Minibinder designs against DNA protection during starvation protein

The surface covered by the binder was a largely helical face of DNA protection during starvation protein (Terrabacteria group), together with a neighbouring loop and the C-terminal tail. The binder was a 65-residue miniprotein that laid two helices across it. All structures and binding outcomes here were computed, and none was checked by experiment.

Target sequence: MQKTNIDVKGILNKLVANHGVLYTKLHQHHWYVQGASFYTLHEKFEELFGSVDSNNDVIAERLIAIGGQPFSTLSEYLEHASIEEKPYTKKVSAEDMVASVVHDYRILRDELVEGIELTGEAGDDCTQDMLIGYKTEIDKNIWMLQAFLGQSPLEGE

Starting binder sequence: QTAKEEDDFLLRLLRRQLARIDASLRKLRRRKREDGSKATDRRIAELERRRAFVLRQIARIRARQ

A model of the two together, with the target as the first chain:
């Protein structure tokens, strides 16, 4: 019981860190994307970093509400996130940027699955409901981005 | 004590993630042998990078214990 409450706080804070890094990566893609799909992707990446920002605020505030302390600095995000970032030192194709976002969303999806399991074990219905809703949104984003790549939503699963 | 409990959680999380990555890699490597594609190659490379990252994180946590 107490260990599972610590585990719920831990997974929420892991999600906070990943959202912090992903927010920056989506800005990077938004600024650097080039090619025939520029207008579509420039707008799509902005839509996505807006939703990442909004979702992270909800996750961080739920963490506070259950007695946790969200990571709140760039150094904490980088230390704890599983989503990796690096500067563009070479041209990156629009296709590679979208594939990178799919990969990062699958990292989030896997951690949401962990969180749904952990909150169920803890009996934390409210946190679980929030995570289930976010997983539904992430799954939709993976489908749409995979469609851009000409792939079925579960290709590579 | 709380730092130790957090590290113990992270190790459990990372070990579960490693196991799922390895299961996915086994499935994708079978698929590559049967019907190789550029999309399958990309996914394998992504999971290999994530696997390497997870192993580095496990080692980092163990080194501070």
């Amino acid at each position: 019981m107490q260990k599972t409450n610590i585990d719920v706080k831990g997974i929420l804070n892991k999600l906070v860190a990943n959202h912090g890094v992903l927010y920056t990566k989506l800005h990077q893609h938004h600024w650097y994307v080039q090619g025939a799909s520029f207008y579509t992707l420039h707008e799509k990446f902005e839509e996505l970093f807006g939703s990442v920002d909004s979702n992270n605020d909800v996750i961080a505030e739920r963490l506070i509400a259950i007695g946790g302390q969200p990571f709140s600095t760039l150094s904490e995000y980088l230390e704890h996130a599983s989503i990796e970032e690096k500067p563009y030192t070479k041209k990156v194709s629009a296709e590679d940027m979208v594939a990178s976002v799919v990969h990062d969303y699958r990292i989030l999806r896997d951690e949401l699955v962990e969180g749904i399991e952990l909150t169920g074990e803890a009996g934390d219905d409210c946190t679980q409901d929030m995570l289930i809703g976010y997983k539904t949104e992430i799954d939709k984003n993976i489908w749409m981005l995979q469609a851009f790549l000409g792939q079925s939503p579960l290709e590579g699963e | 004590q709380t730092a130790k409990e957090e590290d113990d959680f992270l190790l459990r999380l990372l070990r579960r993630q490693l196991a799922r990555i390895d299961a996915s890699l086994r499935k994708l490597r079978r698929r590559k042998r049967e019907d190789g594609s550029k999309a399958t190659d990309r996914r394998i490379a992504e999971l290999e990078r994530r696997r390497a990252f997870v192993l580095r994180q496990i080692a980092r946590i163990r080194a501070r214990q």

On binder helix 1, F9 and L13 lay against target I11, while R12, R16 and R20 paired with target D7 or E114. Helix 2 ran from target E95 and D96, past H103 and I107, to the stretch from E79 to E84. A script made each design by editing the parent sequence, meaning the best sequence up to that point.

Design 1, with F9R and A39R, was expected to bind far less avidly than the parent sequence. Binder F9 had rested on target D7, G10, I11 and L118, whereas A39 on helix 2 only grazed target Q151. The variant could not be placed reliably. A charged group probably suited the ring's largely nonpolar site poorly, though the two edits were not separated.

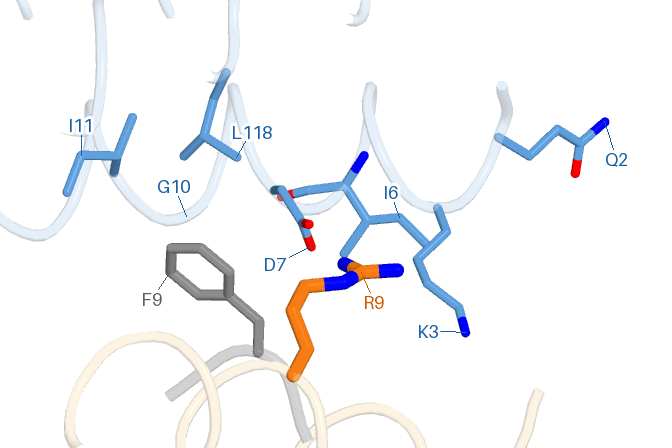
F9R laid onto the earlier pose near target D7, G10, I11 and L118, with the old side chain gray, the new one orange and target residues blue. Throughout, dashed lines are the polar contacts of just the one model drawn; a bond that most other predictions lack is treated as absent in the text.

For design 2, R43E and E46L, predicted binding deteriorated relative to the parent sequence. Both helix 2 residues had touched target H103, and R43 had hydrogen-bonded to it and to the backbone of target G156. No dependable complex emerged. Glutamate might have suited nearby target R106 and R109, but it could not donate arginine's hydrogen bonds.

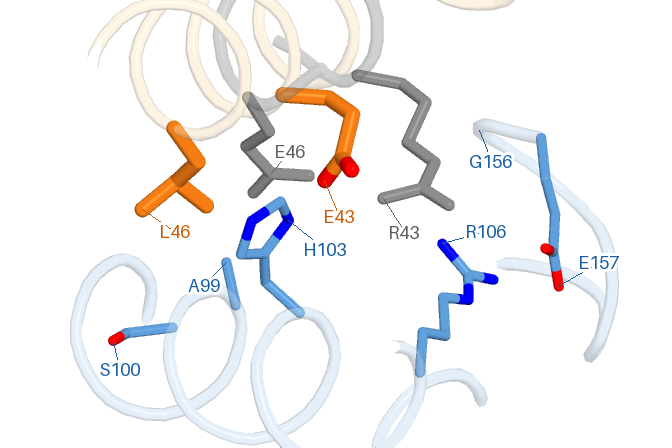
R43E and E46L beside target A99, H103, R106 and G156.

Design 3 carried A39D and Q57R, and its computed affinity was greatly diminished versus the parent sequence. These helix 2 positions had only brushed target Q151 and E79, respectively. The new binding geometry was uncertain, and such marginal contacts did not explain the loss.

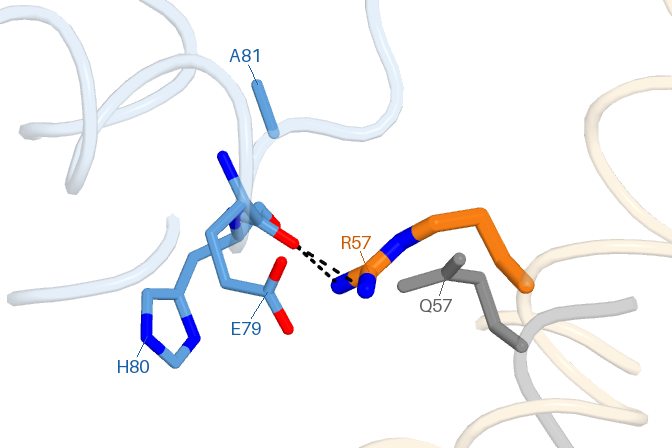
Q57R near target E79, H80 and A81.

Design 4, with R16N and R43G, was predicted to bind less avidly than the parent sequence. Binder N16 lost the salt bridge to target E114, and binder R20 switched from E114 to target D110. G43 gave up the hydrogen bonds to target H103 and G156. Both replacements seemed too short to reach the old partners, and either could have been responsible.

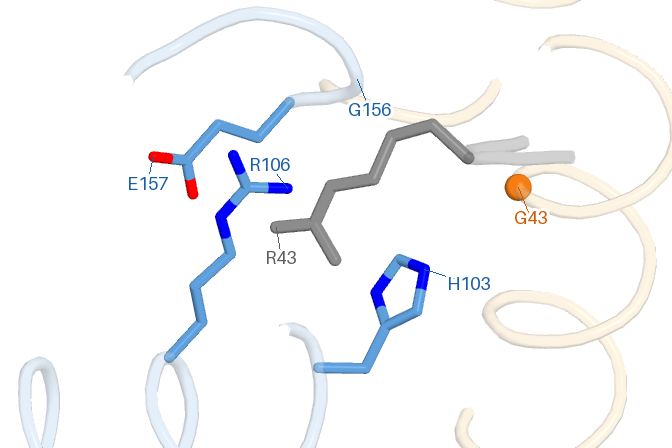
R43G with target H103, R106, G156 and E157.

For design 5, L13F and K27R, modelled binding improved, and this became the parent sequence. On helix 1, F13 kept leucine's contacts with target I11, K14 and E114 and added E111. R27 lost lysine's hydrogen bond to the backbone of target E157. Fuller packing by the larger ring seemed the likelier source of the gain, although neither edit was tested alone.

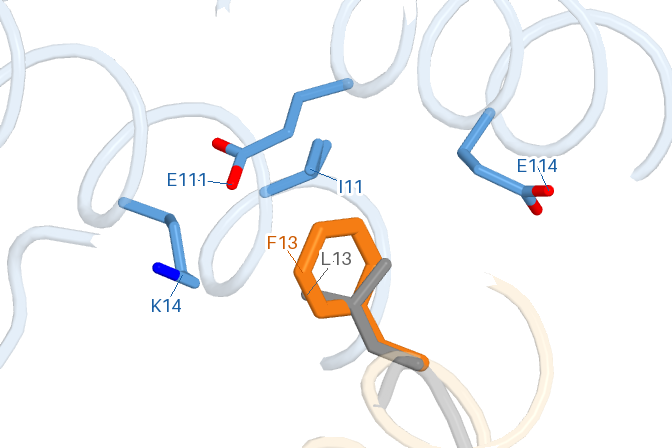
L13F among target I11, K14, E111 and E114.

Design 6 carried T40I and R50E, and predicted affinity fell far below that of the parent sequence. Binder position 40 stayed at the fringe of target E155. E50 still lay against target H103 and I107 and gained a hydrogen bond to H103, but the salt bridge to target D110 disappeared, as did that between binder R60 and target E79. An acid close to D110 may have been repelled.

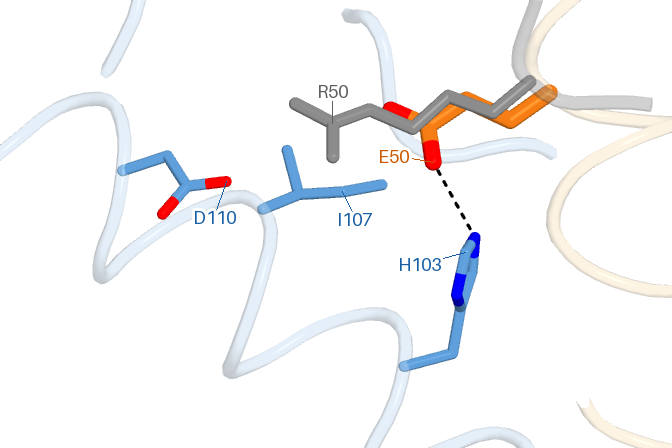
R50E beside target H103, I107 and D110.

Design 7, with E5D and F53W, was expected to bind about as avidly as the parent sequence, and was not kept. Binder D5 still touched target I6, and W53 covered target A81, S82 and E84 as phenylalanine had. The bigger ring found no new partner, while binder R50 and R56 lost their salt bridges to target D110 and E84.

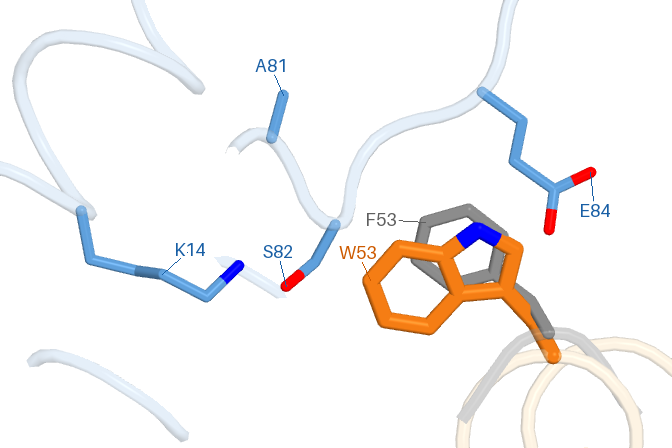
F53W with target K14, A81, S82 and E84.

For design 8, R42Q and F53E, computed binding deteriorated sharply relative to the parent sequence. Binder R42 had paired with target E95 and D96, and F53 had lain on the loop bearing target E84. No trustworthy placement was found. Removing a positive charge beside one acidic patch and adding a negative charge beside another could each have hurt.

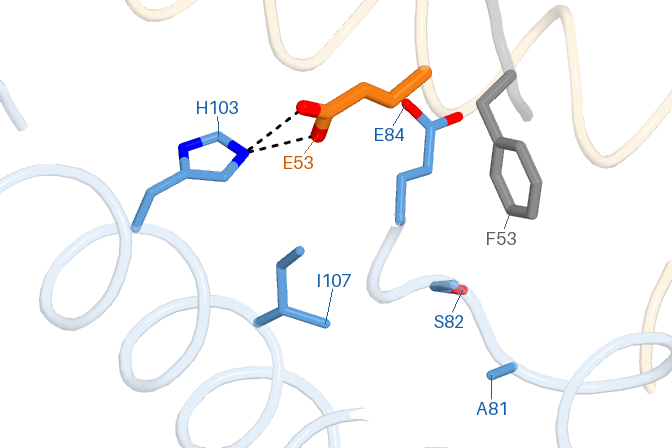
F53E near target A81, S82 and E84.

Design 9 carried R31K and E46L, and modelled affinity was much diminished versus the parent sequence. Binder R31 on helix 1 had formed a salt bridge with target E155, and E46 had leaned on target H103. The new contacts could not be established. Lysine preserved the charge with less reach, while leucine removed a polar group that may have suited the histidine.

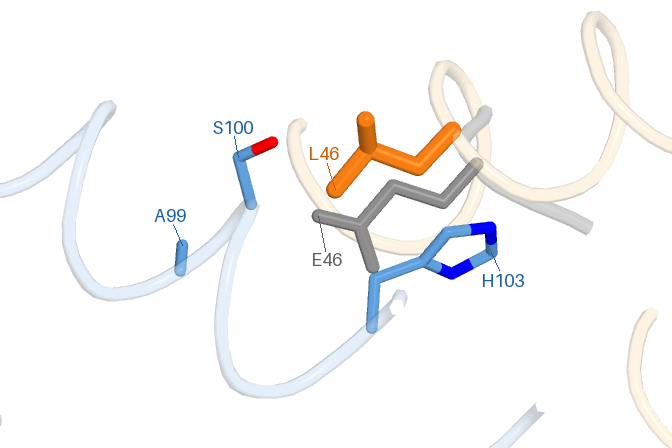
E46L beside target A99, S100 and H103.

Design 10, with F9K and R60E, was predicted to bind far less avidly than the parent sequence. Binder F9 had covered target D7, G10 and I11, and R60, late in helix 2, had engaged both the backbone and the carboxylate of target E79. The model settled on no clear arrangement. Losing the ring and facing acid with acid were both plausible causes.

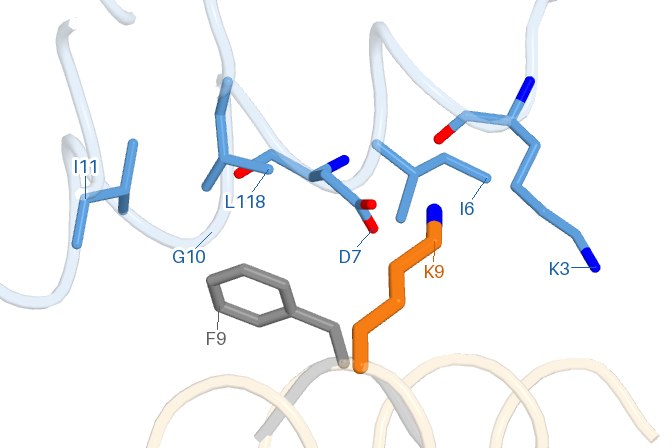
F9K laid onto the earlier pose near target D7, G10 and I11.

For design 11, F9W and R60Q, predicted binding deteriorated greatly relative to the parent sequence. Binder W9 kept the packing on target D7, G10 and I11 and added a hydrogen bond to D7. Q60 let go of target E79, and binder R31 lost its salt bridge to target E155. The cost could have come from the missing charge pairs or from tryptophan's bulk.

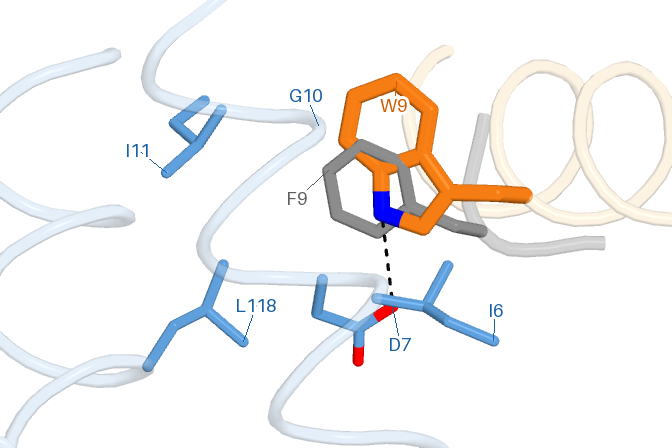
F9W against target D7, G10 and I11.

Design 12 carried R43Q and R49N, and computed affinity dropped steeply from the parent sequence. Binder R43 had linked target H103 to G156 in the tail, while R49 only skimmed target E84. The variant had no reliable pose. Glutamine may have been too short for that link, and both edits withdrew positive charge from a generally acidic face.

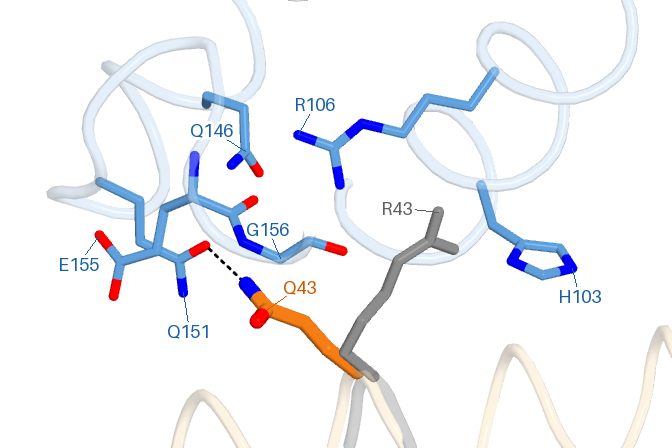
R43Q with target H103, R106, E155 and G156.

Design 13, with F13L and L28V, was expected to bind less avidly than the parent sequence. Returning to leucine removed the contact with target E111. Binder V28 still met target G156, and R27 gained a hydrogen bond to the backbone of target E157. This agreed with a preference for phenylalanine at position 13, although the smaller valine could have contributed.

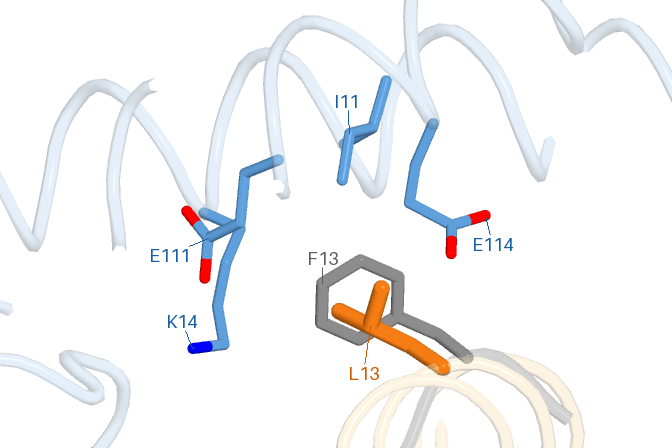
F13L among target I11, K14, E111 and E114.

For design 14, F13R and R42W, modelled binding deteriorated severely relative to the parent sequence. Binder F13 had sat against target I11 and K14, and R42 had paired with target E95 and D96. With no credible complex to inspect, the likely problems were a new positive charge next to K14 and a neutral ring unable to form salt bridges.

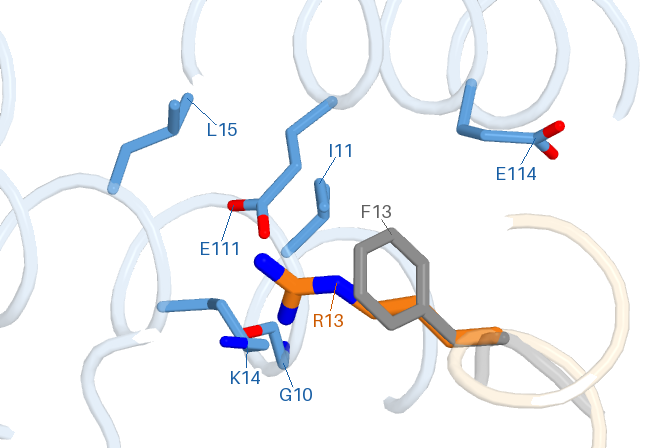
F13R laid onto the earlier pose near target I11, K14, E111 and E114.

Design 15 carried E46L and R60K, and predicted affinity was far lower than for the parent sequence. The original residues had contacted target H103 and E79, respectively, and their replacements could not be located with confidence. E46L had now fared poorly with three different partner edits, which cast suspicion on leucine without isolating its effect.

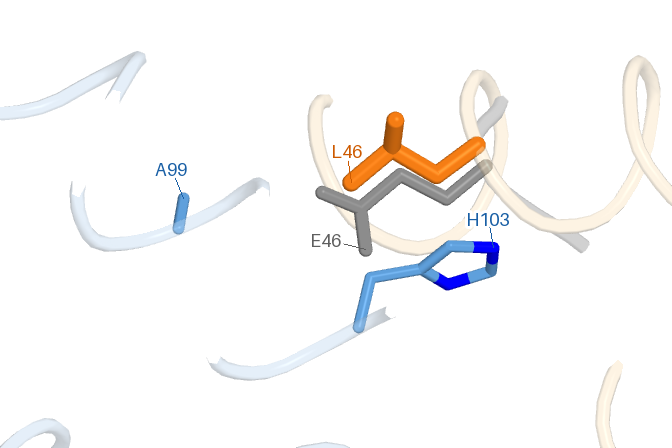
E46L next to target A99 and H103.

Design 16, with R31K and R43E, was predicted to bind much less avidly than the parent sequence. Both binder arginines had held the target's tail, R31 at E155 and R43 at G156. The bound arrangement was unresolved, but a shorter base and a new acid could well have loosened the hold on this acidic segment.

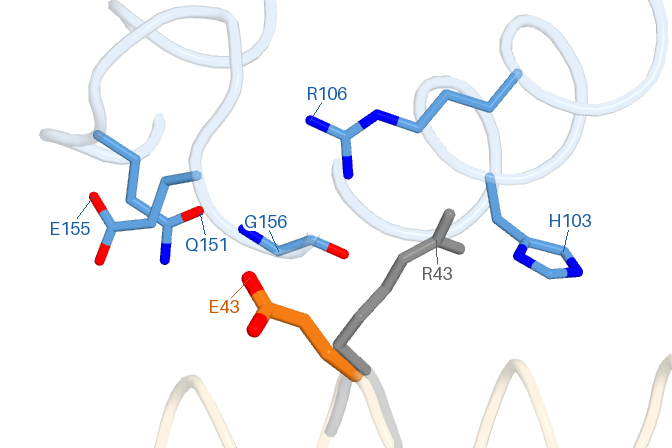
R43E near target H103, R106, E155 and G156.

For design 17, Q17K and L28A, computed binding deteriorated greatly relative to the parent sequence. On helix 1, Q17 had hovered at the edge of target D110, E111 and E114, and L28 had rested on target G156. No convincing pose resulted. Lysine looked compatible with those acids, so lost leucine packing was the readier explanation, though an unproven one.

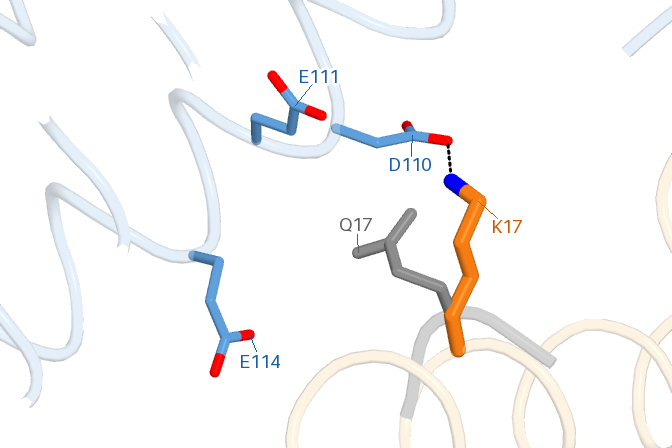
Q17K beside target D110, E111 and E114.

Design 18 carried L14N and R50L, and predicted affinity improved, making it the new parent sequence. Binder position 14 had no persistent target contact before or after. L50 kept target I107 but gave up H103 and the salt bridge to D110. Binder F53 and R56 also released target E84, and R60 lost its salt bridge to target E79. Leucine may have matched the nonpolar I107 better, but the contacts alone did not explain the gain, and L14N could have played a part.

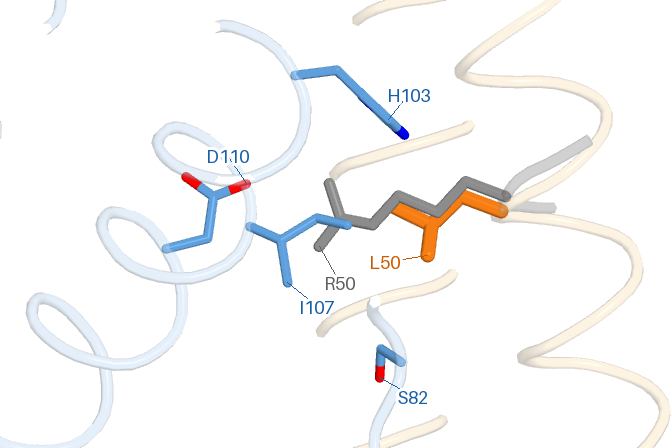
R50L with target S82, H103, I107 and D110.

Design 19, with L10F and F53K, was expected to bind more avidly than the parent sequence, and both edits were kept. Binder L10 had made no lasting contact, whereas F10 reached target K14, F71 and H80. F53 had been touching only target S82, but K53 lay along S82 and E84 and hydrogen-bonded to the backbone of A81 and I83. Binder E6 also met target F71, and Q17 and L50 engaged target S82. Both a ring among aromatic neighbours and an amine facing backbone carbonyls plausibly helped.

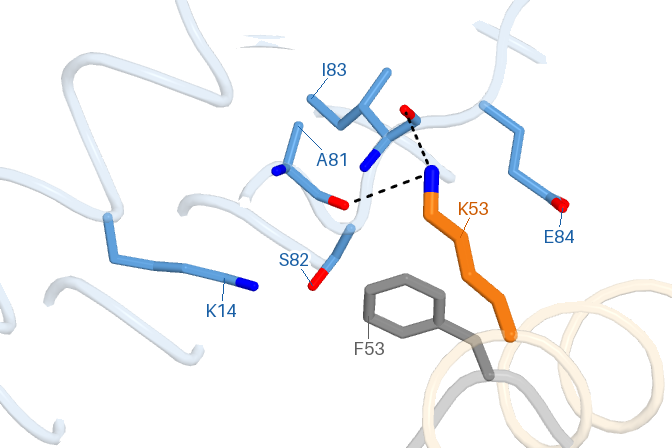
F53K beside target A81, S82, I83 and E84.

Design 19 was the best overall, with predicted binding far better than at the start. It carried L10F, L13F, L14N, K27R, R50L and F53K, and its interface was modelled with confidence.

Final binder sequence: QTAKEEDDFFLRFNRRQLARIDASLRRLRRRKREDGSKATDRRIAELERLRAKVLRQIARIRARQ

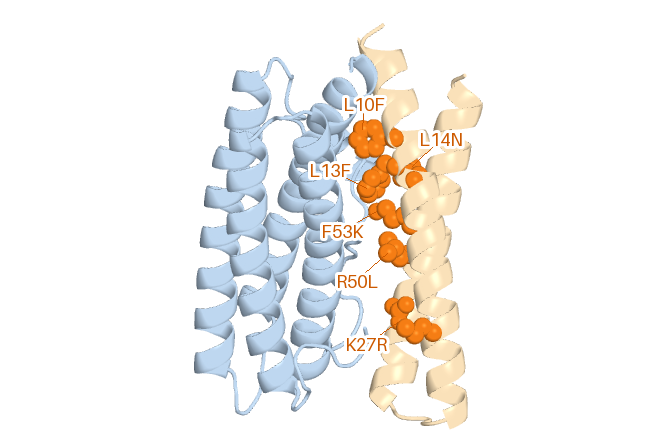
The whole final complex, with the target pale blue, the binder pale orange and side chains that differ from the start as orange spheres.

Because edits came in pairs, preferences at single positions remained inferences. On binder helix 1, the predictions favored phenylalanines at 9, 10 and 13, covering target G10, I11, K14, F71 and H80, flanked by arginines at 12, 16 and 20 that paired with target D7 and E114. Near the target's tail, they favored keeping binder L28 and R31. On helix 2, they favored R42 against target D96, R43 linking target H103 and G156, E46 beside H103, leucine at 50 on target I107, and lysine at 53 donating hydrogen bonds to the target loop. Binder R56, Q57 and R64 completed that edge at target E79, A81 and E84.

The predictions disfavored designs that put a positive charge at binder 9 or 13, tryptophan at 9, an acid at 43, 50, 53 or 60, leucine at 46 or a smaller residue at 28, as well as those that replaced R42 or R43. Overall, they favored nonpolar side chains on the target's exposed hydrophobic patches, surrounded by long basic ones that reached its acids and backbone carbonyls.